# Antibody Fv against an anti-sigma factor antagonist from an unclassified Acidobacteriota

Target sequence (possibly one domain of the protein): MAQPRLELEKLAGSDGDRLILGLKGPLSVETVPNFIQTVRPERAAHLILEMSGVSFLDSAGVGALVQLFVHRRNKGQTFALAGLTHQGSAIIQVAGLRKLFPTYASSEEALASGNH

Starting design, VH then VL: VH: QVQLVQSGAEVKKPGSSVKVSCKASGGNFRKSVFGWVRQAPGQGLEWVGSVLPVVDLANYARKFQGRVTITADKSSNIAYMELTSLRFEDTAVYYCARDSRDDEDDLSYLLELRFDVWGQGTTVTVSS VL: QSALTQPPSASGSPGQSVTISCTGTYNDVRYMDFVSWYQQHAGKVPKLMIFEASKRPSGVPDRFSGSKSGNTASLTVSGLQAEDEADYYCSSGGQLFLTLVFGGGTKLTVL

Modelled complex:
Amino acid sequence: MAQPRLELEKLAGSDGDRLILGLKGPLSVETVPNFIQTVRPERAAHLILEMSGVSFLDSAGVGALVQLFVHRRNKGQTFALAGLTHQGSAIIQVAGLRKLFPTYASSEEALASGNH
Amino acid sequence: QVQLVQSGAEVKKPGSSVKVSCKASGGNFRKSVFGWVRQAPGQGLEWVGSVLPVVDLANYARKFQGRVTITADKSSNIAYMELTSLRFEDTAVYYCARDSRDDEDDLSYLLELRFDVWGQGTTVTVSS
Amino acid sequence: QSALTQPPSASGSPGQSVTISCTGTYNDVRYMDFVSWYQQHAGKVPKLMIFEASKRPSGVPDRFSGSKSGNTASLTVSGLQAEDEADYYCSSGGQLFLTLVFGGGTKLTVL
Repeated sequence: MAQPRLELEKLAGSDGDRLILGLKGPLSVETVPNFIQTVRPERAAHLILEMSGVSFLDSAGVGALVQLFVHRRNKGQTFALAGLTHQGSAIIQVAGLRKLFPTYASSEEALASGNH
Repeated sequence: QVQLVQSGAEVKKPGSSVKVSCKASGGNFRKSVFGWVRQAPGQGLEWVGSVLPVVDLANYARKFQGRVTITADKSSNIAYMELTSLRFEDTAVYYCARDSRDDEDDLSYLLELRFDVWGQGTTVTVSS
Repeated sequence: QSALTQPPSASGSPGQSVTISCTGTYNDVRYMDFVSWYQQHAGKVPKLMIFEASKRPSGVPDRFSGSKSGNTASLTVSGLQAEDEADYYCSSGGQLFLTLVFGGGTKLTVL
């Protein structure tokens, strides 16, 4: 019996000020508690979630992203998404979240934008 | 003490609009979720929509999409629901309700809406 | 979009237990972990009785209990009392963030 799981991996391009986390697996009701517990304590000034490995995103996952955005904004820290799948991009659009945090086609583009 | 106090009853004609207010006191207005729930005479509870003031994000039940706007004024701690193009079947008691959790350590914080505080209700009557 | 189905009525005699069901249509039945239950007496505002399927807010007596199995959540009222006569609604989240659906409600009669 396999349990859904979400794997998080620090990706190349991370440094002392910026953290790029690659997500692999669903971001949904079962995985959100562990996701929040892992990511919310992160202190990097700039966080980029690389989402190309997230093929399933539901309302619980969207709620987690909003919670992280609010938490980081309250601490003066940035939050961005990169590499959303078609499903992920559609959910972000329908939920009206494109206005809350930047989204980039790739983490490389996100890093190039933040190097200024 | 967390409280919600709603504006008074309204009598409206078909085709008009109504805007109901909900003054919140206590708790953290910005981080709470405010919902609007209606109940037509002799009917069950029906969710209309919700707003999260901290990010000004609102969502609505499909049947009200295009006719309802739910907003929050963070400077006055008032939530609003405006319903347009009123019909006779919009006659109901309209409740505002609050998910008053604001503890960032509560992992269930955004996974469900649990309305633990309710306003007294506002009767909206649509008649000729 | 999910729908929540409740029986329209339930009844019991004082001292008995009554169980009210709330059946969803979720593909992932773990969404039933986030069902809430509300009590509404005639002419009164609703009151939250259960959240997260089985947890009670402060001040709710422990004779009100919640459970779930698969796509069905249940509210059990034990030691039934006359004041338990009310309408009972389940609720769960919708498909989008900040959305919610109510069940149709169950009128509980104490005989």

## The site

The target is an anti-sigma factor antagonist, a bacterial protein that frees a sigma factor by binding its inhibitor. Residues are numbered sequentially along each chain. Structures and verdicts on binding alike are computed; nothing here is measured.

The modelled site is mostly helical and largely greasy, with target Val32, Ile36, Ala60, Val62, Val66, Phe69 and Val70 among its surfaces. Polar and charged groups sit around these: Glu30, Asp58, Arg40, His71, Arg73 and Lys99.

In the starting design, VH Val54 and Val55 cover target Val70, Phe69 and Leu100, while VH Leu57 rests on Gly96 and Leu97. VH Glu104 pairs with Arg40. On the other side, VL Phe97 fills the area around Val62, Gly63 and Val66, and VL Arg30 pairs with Glu30. This design is the first incumbent.

## VH leucine 111 to tyrosine

VH Leu111, in CDR-H3, lies against target Ala60. The change puts a larger aromatic ring with a hydroxyl in its place. It is predicted to be strongly damaging, and the incumbent stays. The model finds no reliable placement for this variant, so there are no new contacts to explain the result.

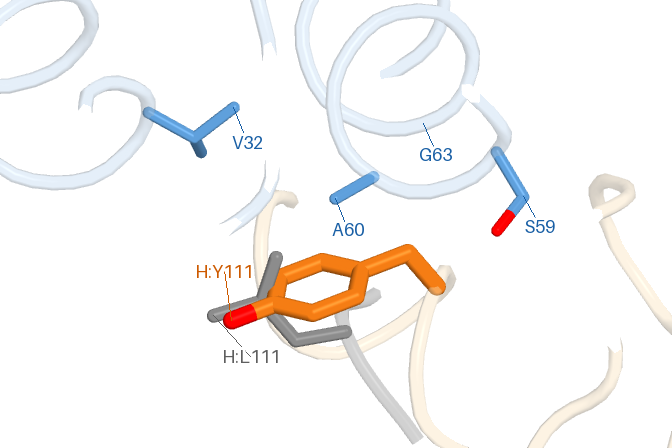
VH leucine 111 to tyrosine, laid onto the earlier design's pose, near target Val32, Ser59, Ala60 and Gly63; old side chain gray, new one orange, target residues blue. Here and below, any dashes link polar atoms that lie close in one sampled model; the discussion ignores those that don't recur across predictions.

## VL arginine 30 to histidine, with VL glutamine 95 to asparagine

VL Arg30, in CDR-L1, forms a salt bridge with target Glu30. VL Gln95, in CDR-L3, only grazes Ser59. With both changed, the variant is far less likely to bind, by the model, and is dropped. Its placement is too uncertain to read. Weaker charge pairing with Glu30 is a plausible reason, since histidine is mostly neutral, but the pair leaves the two changes unseparated.

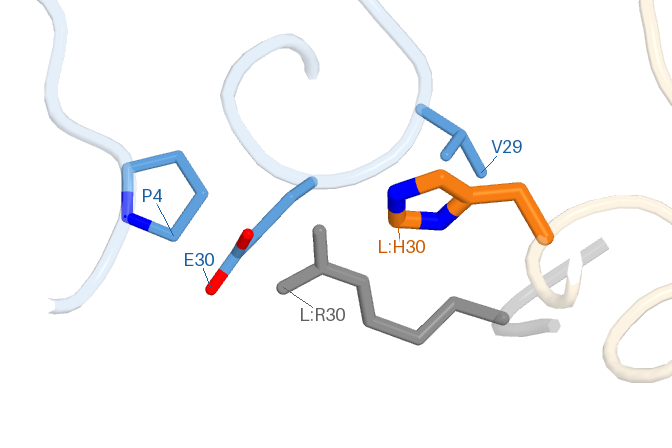
VL arginine 30 to histidine, laid onto the earlier design's pose, near target Pro4, Val29 and Glu30.

## VL phenylalanine 97 to leucine

VL Phe97, in CDR-L3, sits against target Val62, Gly63 and Val66. Leucine keeps the greasy character but loses the aromatic ring. Predicted affinity decreases sharply, and the incumbent holds. No dependable interface emerges. The likely reason is that leucine fills less of this greasy area than phenylalanine does.

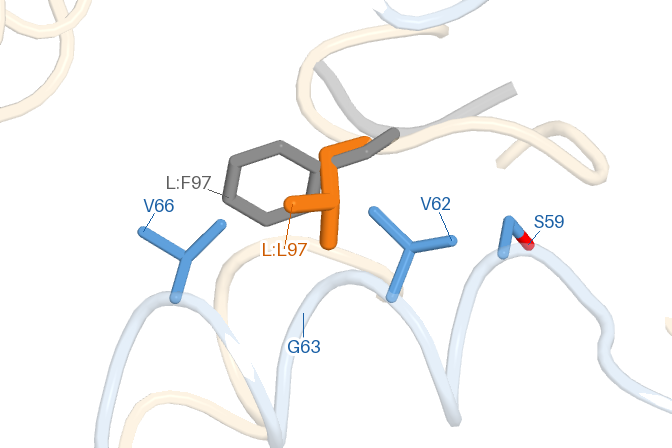
VL phenylalanine 97 to leucine, laid onto the earlier design's pose, near target Ser59, Val62, Gly63 and Val66.

## VH glutamate 104 to aspartate, with VL glutamine 95 to lysine

VH Glu104, in CDR-H3, has a salt bridge to target Arg40 and a hydrogen bond to His71. VL Gln95 still only grazes Ser59. This variant is predicted to be damaging, though less severely than those above, and it is not kept. The model cannot place it with confidence. Aspartate keeps the negative charge on a shorter side chain, so reduced reach may matter; the lysine could also contribute.

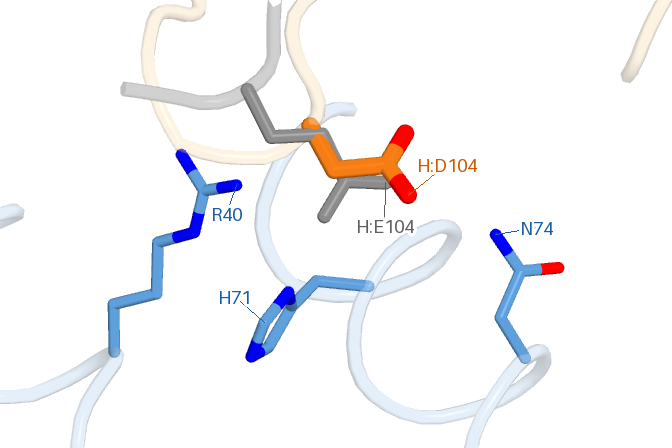
VH glutamate 104 to aspartate, laid onto the earlier design's pose, near target Arg40, His71 and Asn74.

## VH glutamate 104 to glycine, with VL tyrosine 31 to glycine

Here VH Glu104, with its contacts to target Arg40 and His71, loses its side chain altogether. So does VL Tyr31, which lies on Val29 and hydrogen-bonds to Asp58. Binding is predicted to suffer badly, and the incumbent remains. No trustworthy placement is found. Two contacting side chains vanish at once, which probably explains the loss without saying which matters more.

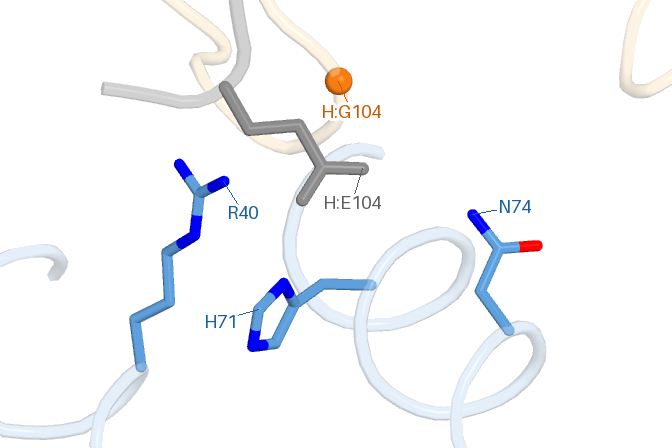
VH glutamate 104 to glycine, laid onto the earlier design's pose, near target Arg40, His71 and Asn74.

## VL tyrosine 31 to glutamate, with VL phenylalanine 97 to threonine

VL Tyr31 again starts on target Val29 and Asp58, and VL Phe97 on Val62, Gly63 and Val66. The changes bring in a negative charge and a small, more polar side chain. By the model, the variant is much less likely to bind, and it goes no further. Its interface is unresolved. Threonine offers little greasy surface to replace the ring, and glutamate may be repelled by Asp58; the shares are unknown.

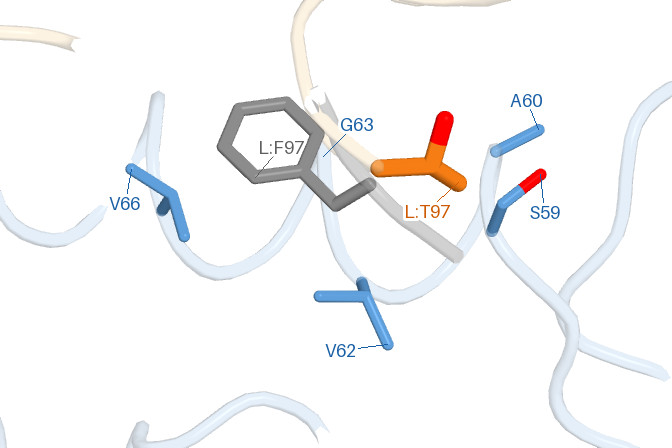
VL phenylalanine 97 to threonine, laid onto the earlier design's pose, near target Ser59, Ala60, Val62, Gly63 and Val66.

## VH serine 108 to phenylalanine, with VL glutamine 95 to lysine

VH Ser108, in CDR-H3, makes no lasting contact with the target, and VL Gln95 has only its faint touch on Ser59. Together the changes are predicted to be advantageous, and the variant becomes the incumbent. VH Phe108 now lies against target Val66 and Gln67, while VL Lys95 touches Ser59 as lightly as glutamine did. The added aromatic surface is the likelier source of the gain, though the pair does not prove it.

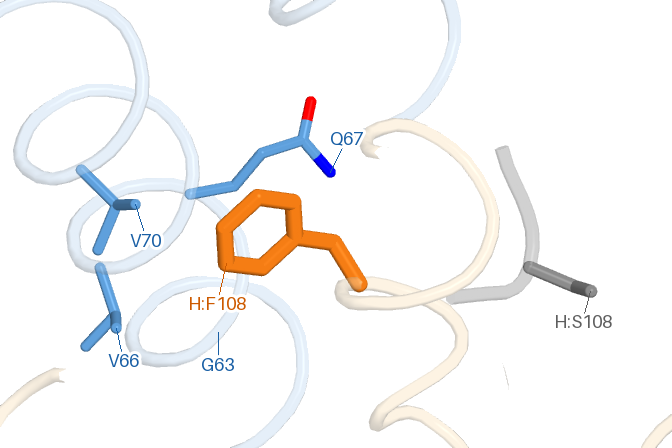
VH serine 108 to phenylalanine, with the old binder laid onto the new pose, near target Gly63, Val66, Gln67 and Val70.

## VH leucine 111 to tyrosine, on the new incumbent

The change is the same as before, but VH Phe108 and VL Lys95 are now present. VH Leu111 still touches target Ala60. This time predicted affinity increases, and the variant is carried forward. Tyr111 reaches Val29 and Ser59 as well as Ala60, probably because its side chain is larger. The contacts do not show why the altered background reverses the earlier verdict.

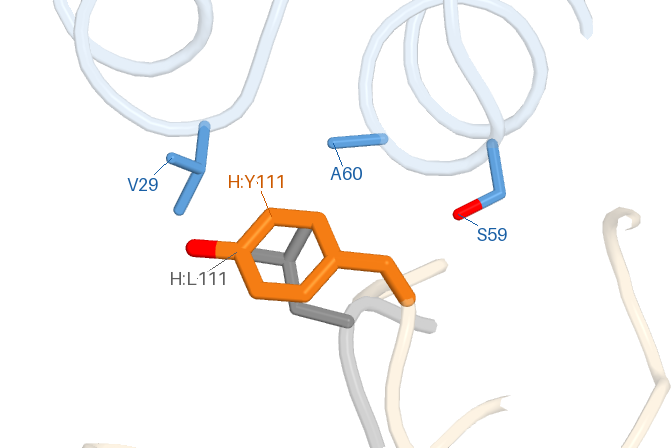
VH leucine 111 to tyrosine near target Val29, Ser59 and Ala60.

## VH asparagine 28 to threonine

VH Asn28, in CDR-H1, has no steady contact with the target. The change is predicted to be tolerated, with binding about the same, and the incumbent is retained. Threonine makes no steady contact either, which fits the neutral result.

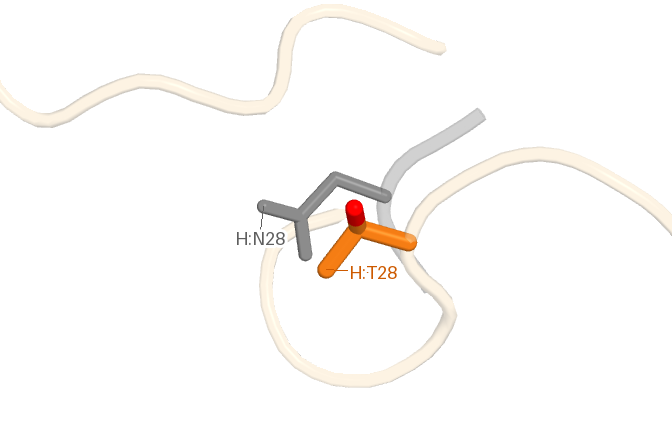
VH asparagine 28 to threonine, with no target residue close enough to be drawn.

## VH valine 55 to leucine, with VL phenylalanine 97 to leucine

VH Val55, in CDR-H2, lies on target Phe69 and Leu100; VL Phe97 covers Val62, Gly63 and Val66. The double variant is predicted to be severely damaging and is set aside. The model gives no firm placement. Leucine at VL 97 is already harmful alone in the starting design, so it may account for the loss, and VH Leu55 cannot be judged.

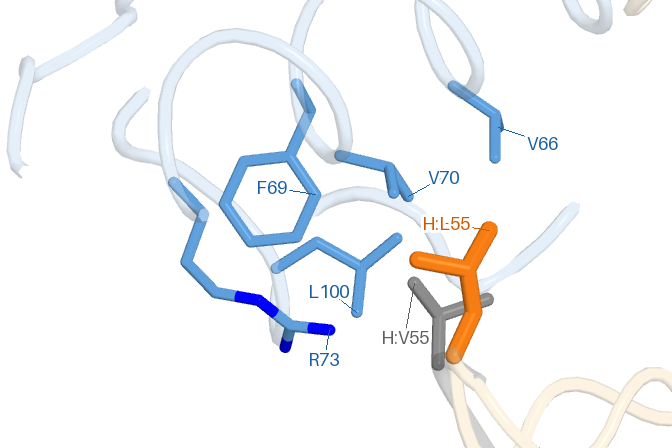
VH valine 55 to leucine, laid onto the earlier design's pose, near target Val66, Phe69, Val70, Arg73 and Leu100.

## VH arginine 30 to glutamate, with VL leucine 96 to isoleucine

VH Arg30, in CDR-H1, sits near the like-charged target Arg73 in the starting design but has no steady contact in the incumbent. VL Leu96, in CDR-L3, lies on Val94. The model favors this variant, which becomes the new incumbent. VH Glu30 still touches nothing steadily, while VL Ile96 adds Ala95. VH Glu104 gains contacts with Val70, His71 and Asn74, although VH Phe108 loses Gln67 and VH Tyr111 loses Val29. Removing a positive charge near Arg73 may help, but neither change is isolated.

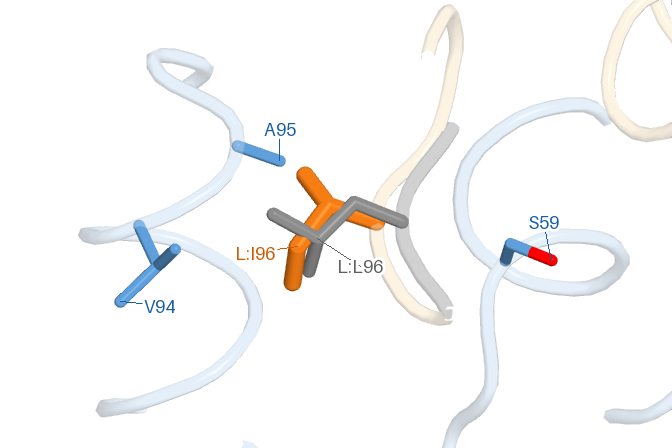
VL leucine 96 to isoleucine near target Ser59, Val94 and Ala95.

## VH leucine 107 to arginine, with VH tyrosine 111 to phenylalanine

VH Leu107, in CDR-H3, lies on target Gln67 and Val70, and VH Tyr111 on Ser59 and Ala60. The combination is predicted to be damaging, so the incumbent stands. Phe111 keeps both of its contacts, but Arg107 merely brushes Gln67, and VH Glu104 loses Val70 and His71. VL Tyr31 gains Asp58 and Ala60 without rescuing the prediction. A charged side chain replacing a greasy one beside Val70 is the likelier problem.

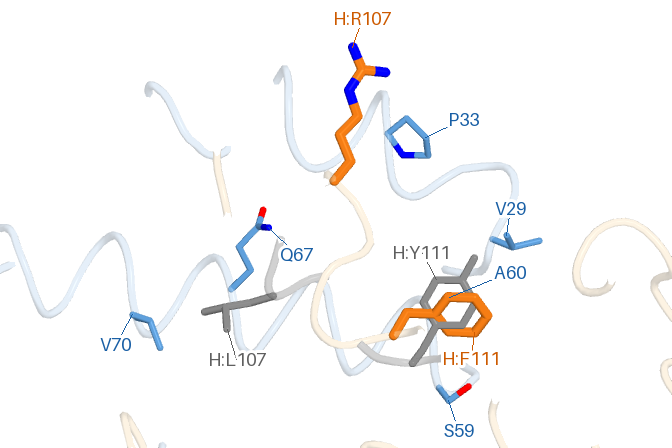
VH leucine 107 to arginine and tyrosine 111 to phenylalanine near target Val29, Pro33, Ser59, Ala60, Gln67 and Val70.

## VL phenylalanine 97 to serine

In the incumbent, VL Phe97 lies on target Val62 and Gly63. Serine is small and polar. A large drop in predicted affinity follows, and the variant is rejected. No reliable interface is recovered, most likely because serine cannot supply the lost greasy surface.

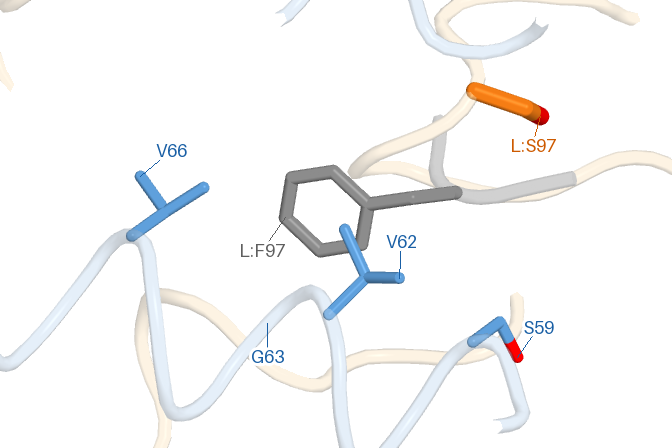
VL phenylalanine 97 to serine near target Ser59, Val62, Gly63 and Val66.

## VH leucine 57 to methionine

VH Leu57, in CDR-H2, rests on target Gly96. Methionine is also greasy, but longer and more flexible. Even so, the change is predicted to be highly damaging, and the incumbent is unchanged. Met57 touches Ala95 and Leu97 instead, while VH Glu104 loses its contacts with Val70 and His71. These shifts accompany the loss but do not fully explain its size.

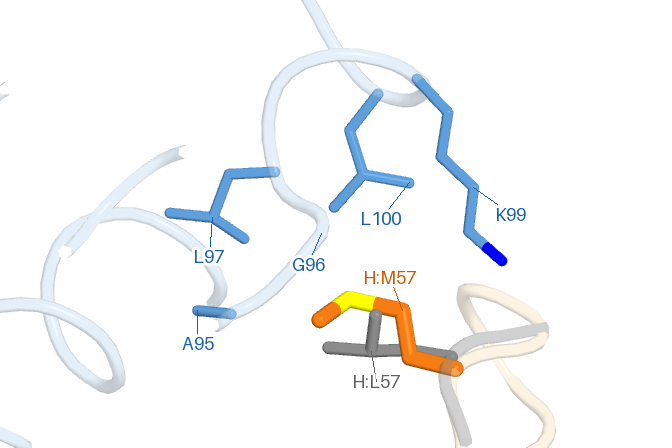
VH leucine 57 to methionine near target Ala95, Gly96, Leu97, Lys99 and Leu100.

## VH glutamate 104 to asparagine, with VH tyrosine 111 to tryptophan

VH Glu104 now touches target Val70 and His71 and hydrogen-bonds to His71 and Asn74. VH Tyr111 covers Ser59 and Ala60. With both changed, the variant is less likely to bind, by the model, and is not adopted. Trp111 adds Val32, but Asn104 has no steady contact, and VH Phe108 loses Val32 and Ala60. The salt bridge to Arg40 passes from VH Asp105 to Asp106. Loss of the charged Glu104 side chain is a reasonable suspect, though tryptophan's part is unresolved.

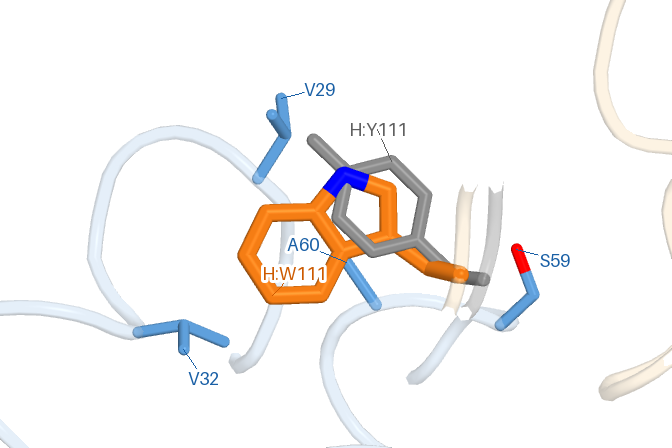
VH tyrosine 111 to tryptophan near target Val29, Val32, Ser59 and Ala60.

## The final design

The last incumbent is the overall best, and its predicted binding is far better than the start's. It carries VH Glu30, Phe108 and Tyr111, and VL Lys95 and Ile96.

Final design, VH then VL: VH: QVQLVQSGAEVKKPGSSVKVSCKASGGNFEKSVFGWVRQAPGQGLEWVGSVLPVVDLANYARKFQGRVTITADKSSNIAYMELTSLRFEDTAVYYCARDSRDDEDDLFYLYELRFDVWGQGTTVTVSS VL: QSALTQPPSASGSPGQSVTISCTGTYNDVRYMDFVSWYQQHAGKVPKLMIFEASKRPSGVPDRFSGSKSGNTASLTVSGLQAEDEADYYCSSGGKIFLTLVFGGGTKLTVL

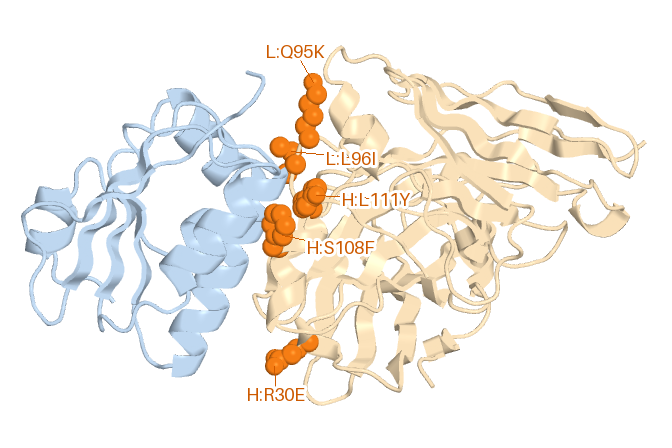
The whole final complex, with the target pale blue, the binder pale orange and the side chains that differ from the start shown as orange spheres.

## What this target wants from a binder

The predictions favor a broad aromatic and greasy surface with acidic groups at its polar edge. The clearest requirement is phenylalanine at VL 97, against target Val62 and Gly63: leucine and serine each fail there alone, and threonine fails in a pair. VH Leu57 also looks demanding, since even methionine is harmful.

In CDR-H3, Phe108 spans target Val32, Ile36, Ala60, Gly63 and Ala64 in the final model. Tyr111 beside it suits Ser59 and Ala60, but its benefit appears only in the later background. Phenylalanine and tryptophan at 111 are tried only in losing pairs, so neither is ruled out. Leu107 appears best kept greasy beside Val70, with the same caution.

Glutamate at VH 104 is favored near His71 and Asn74. Aspartate, glycine and asparagine all accompany losses, though never alone. VH Asp105 complements target Arg40. VL Ile96 suits Val94 and Ala95, but its gain is shared with VH Glu30. VH 28 seems free to vary, at least to threonine, while VH 55 and VL 30, 31 and 95 remain unresolved.

Above all, the predictions advise against shrinking the aromatic at VL 97. They also urge caution about placing charge on the greasy surface or giving up the acid at VH 104.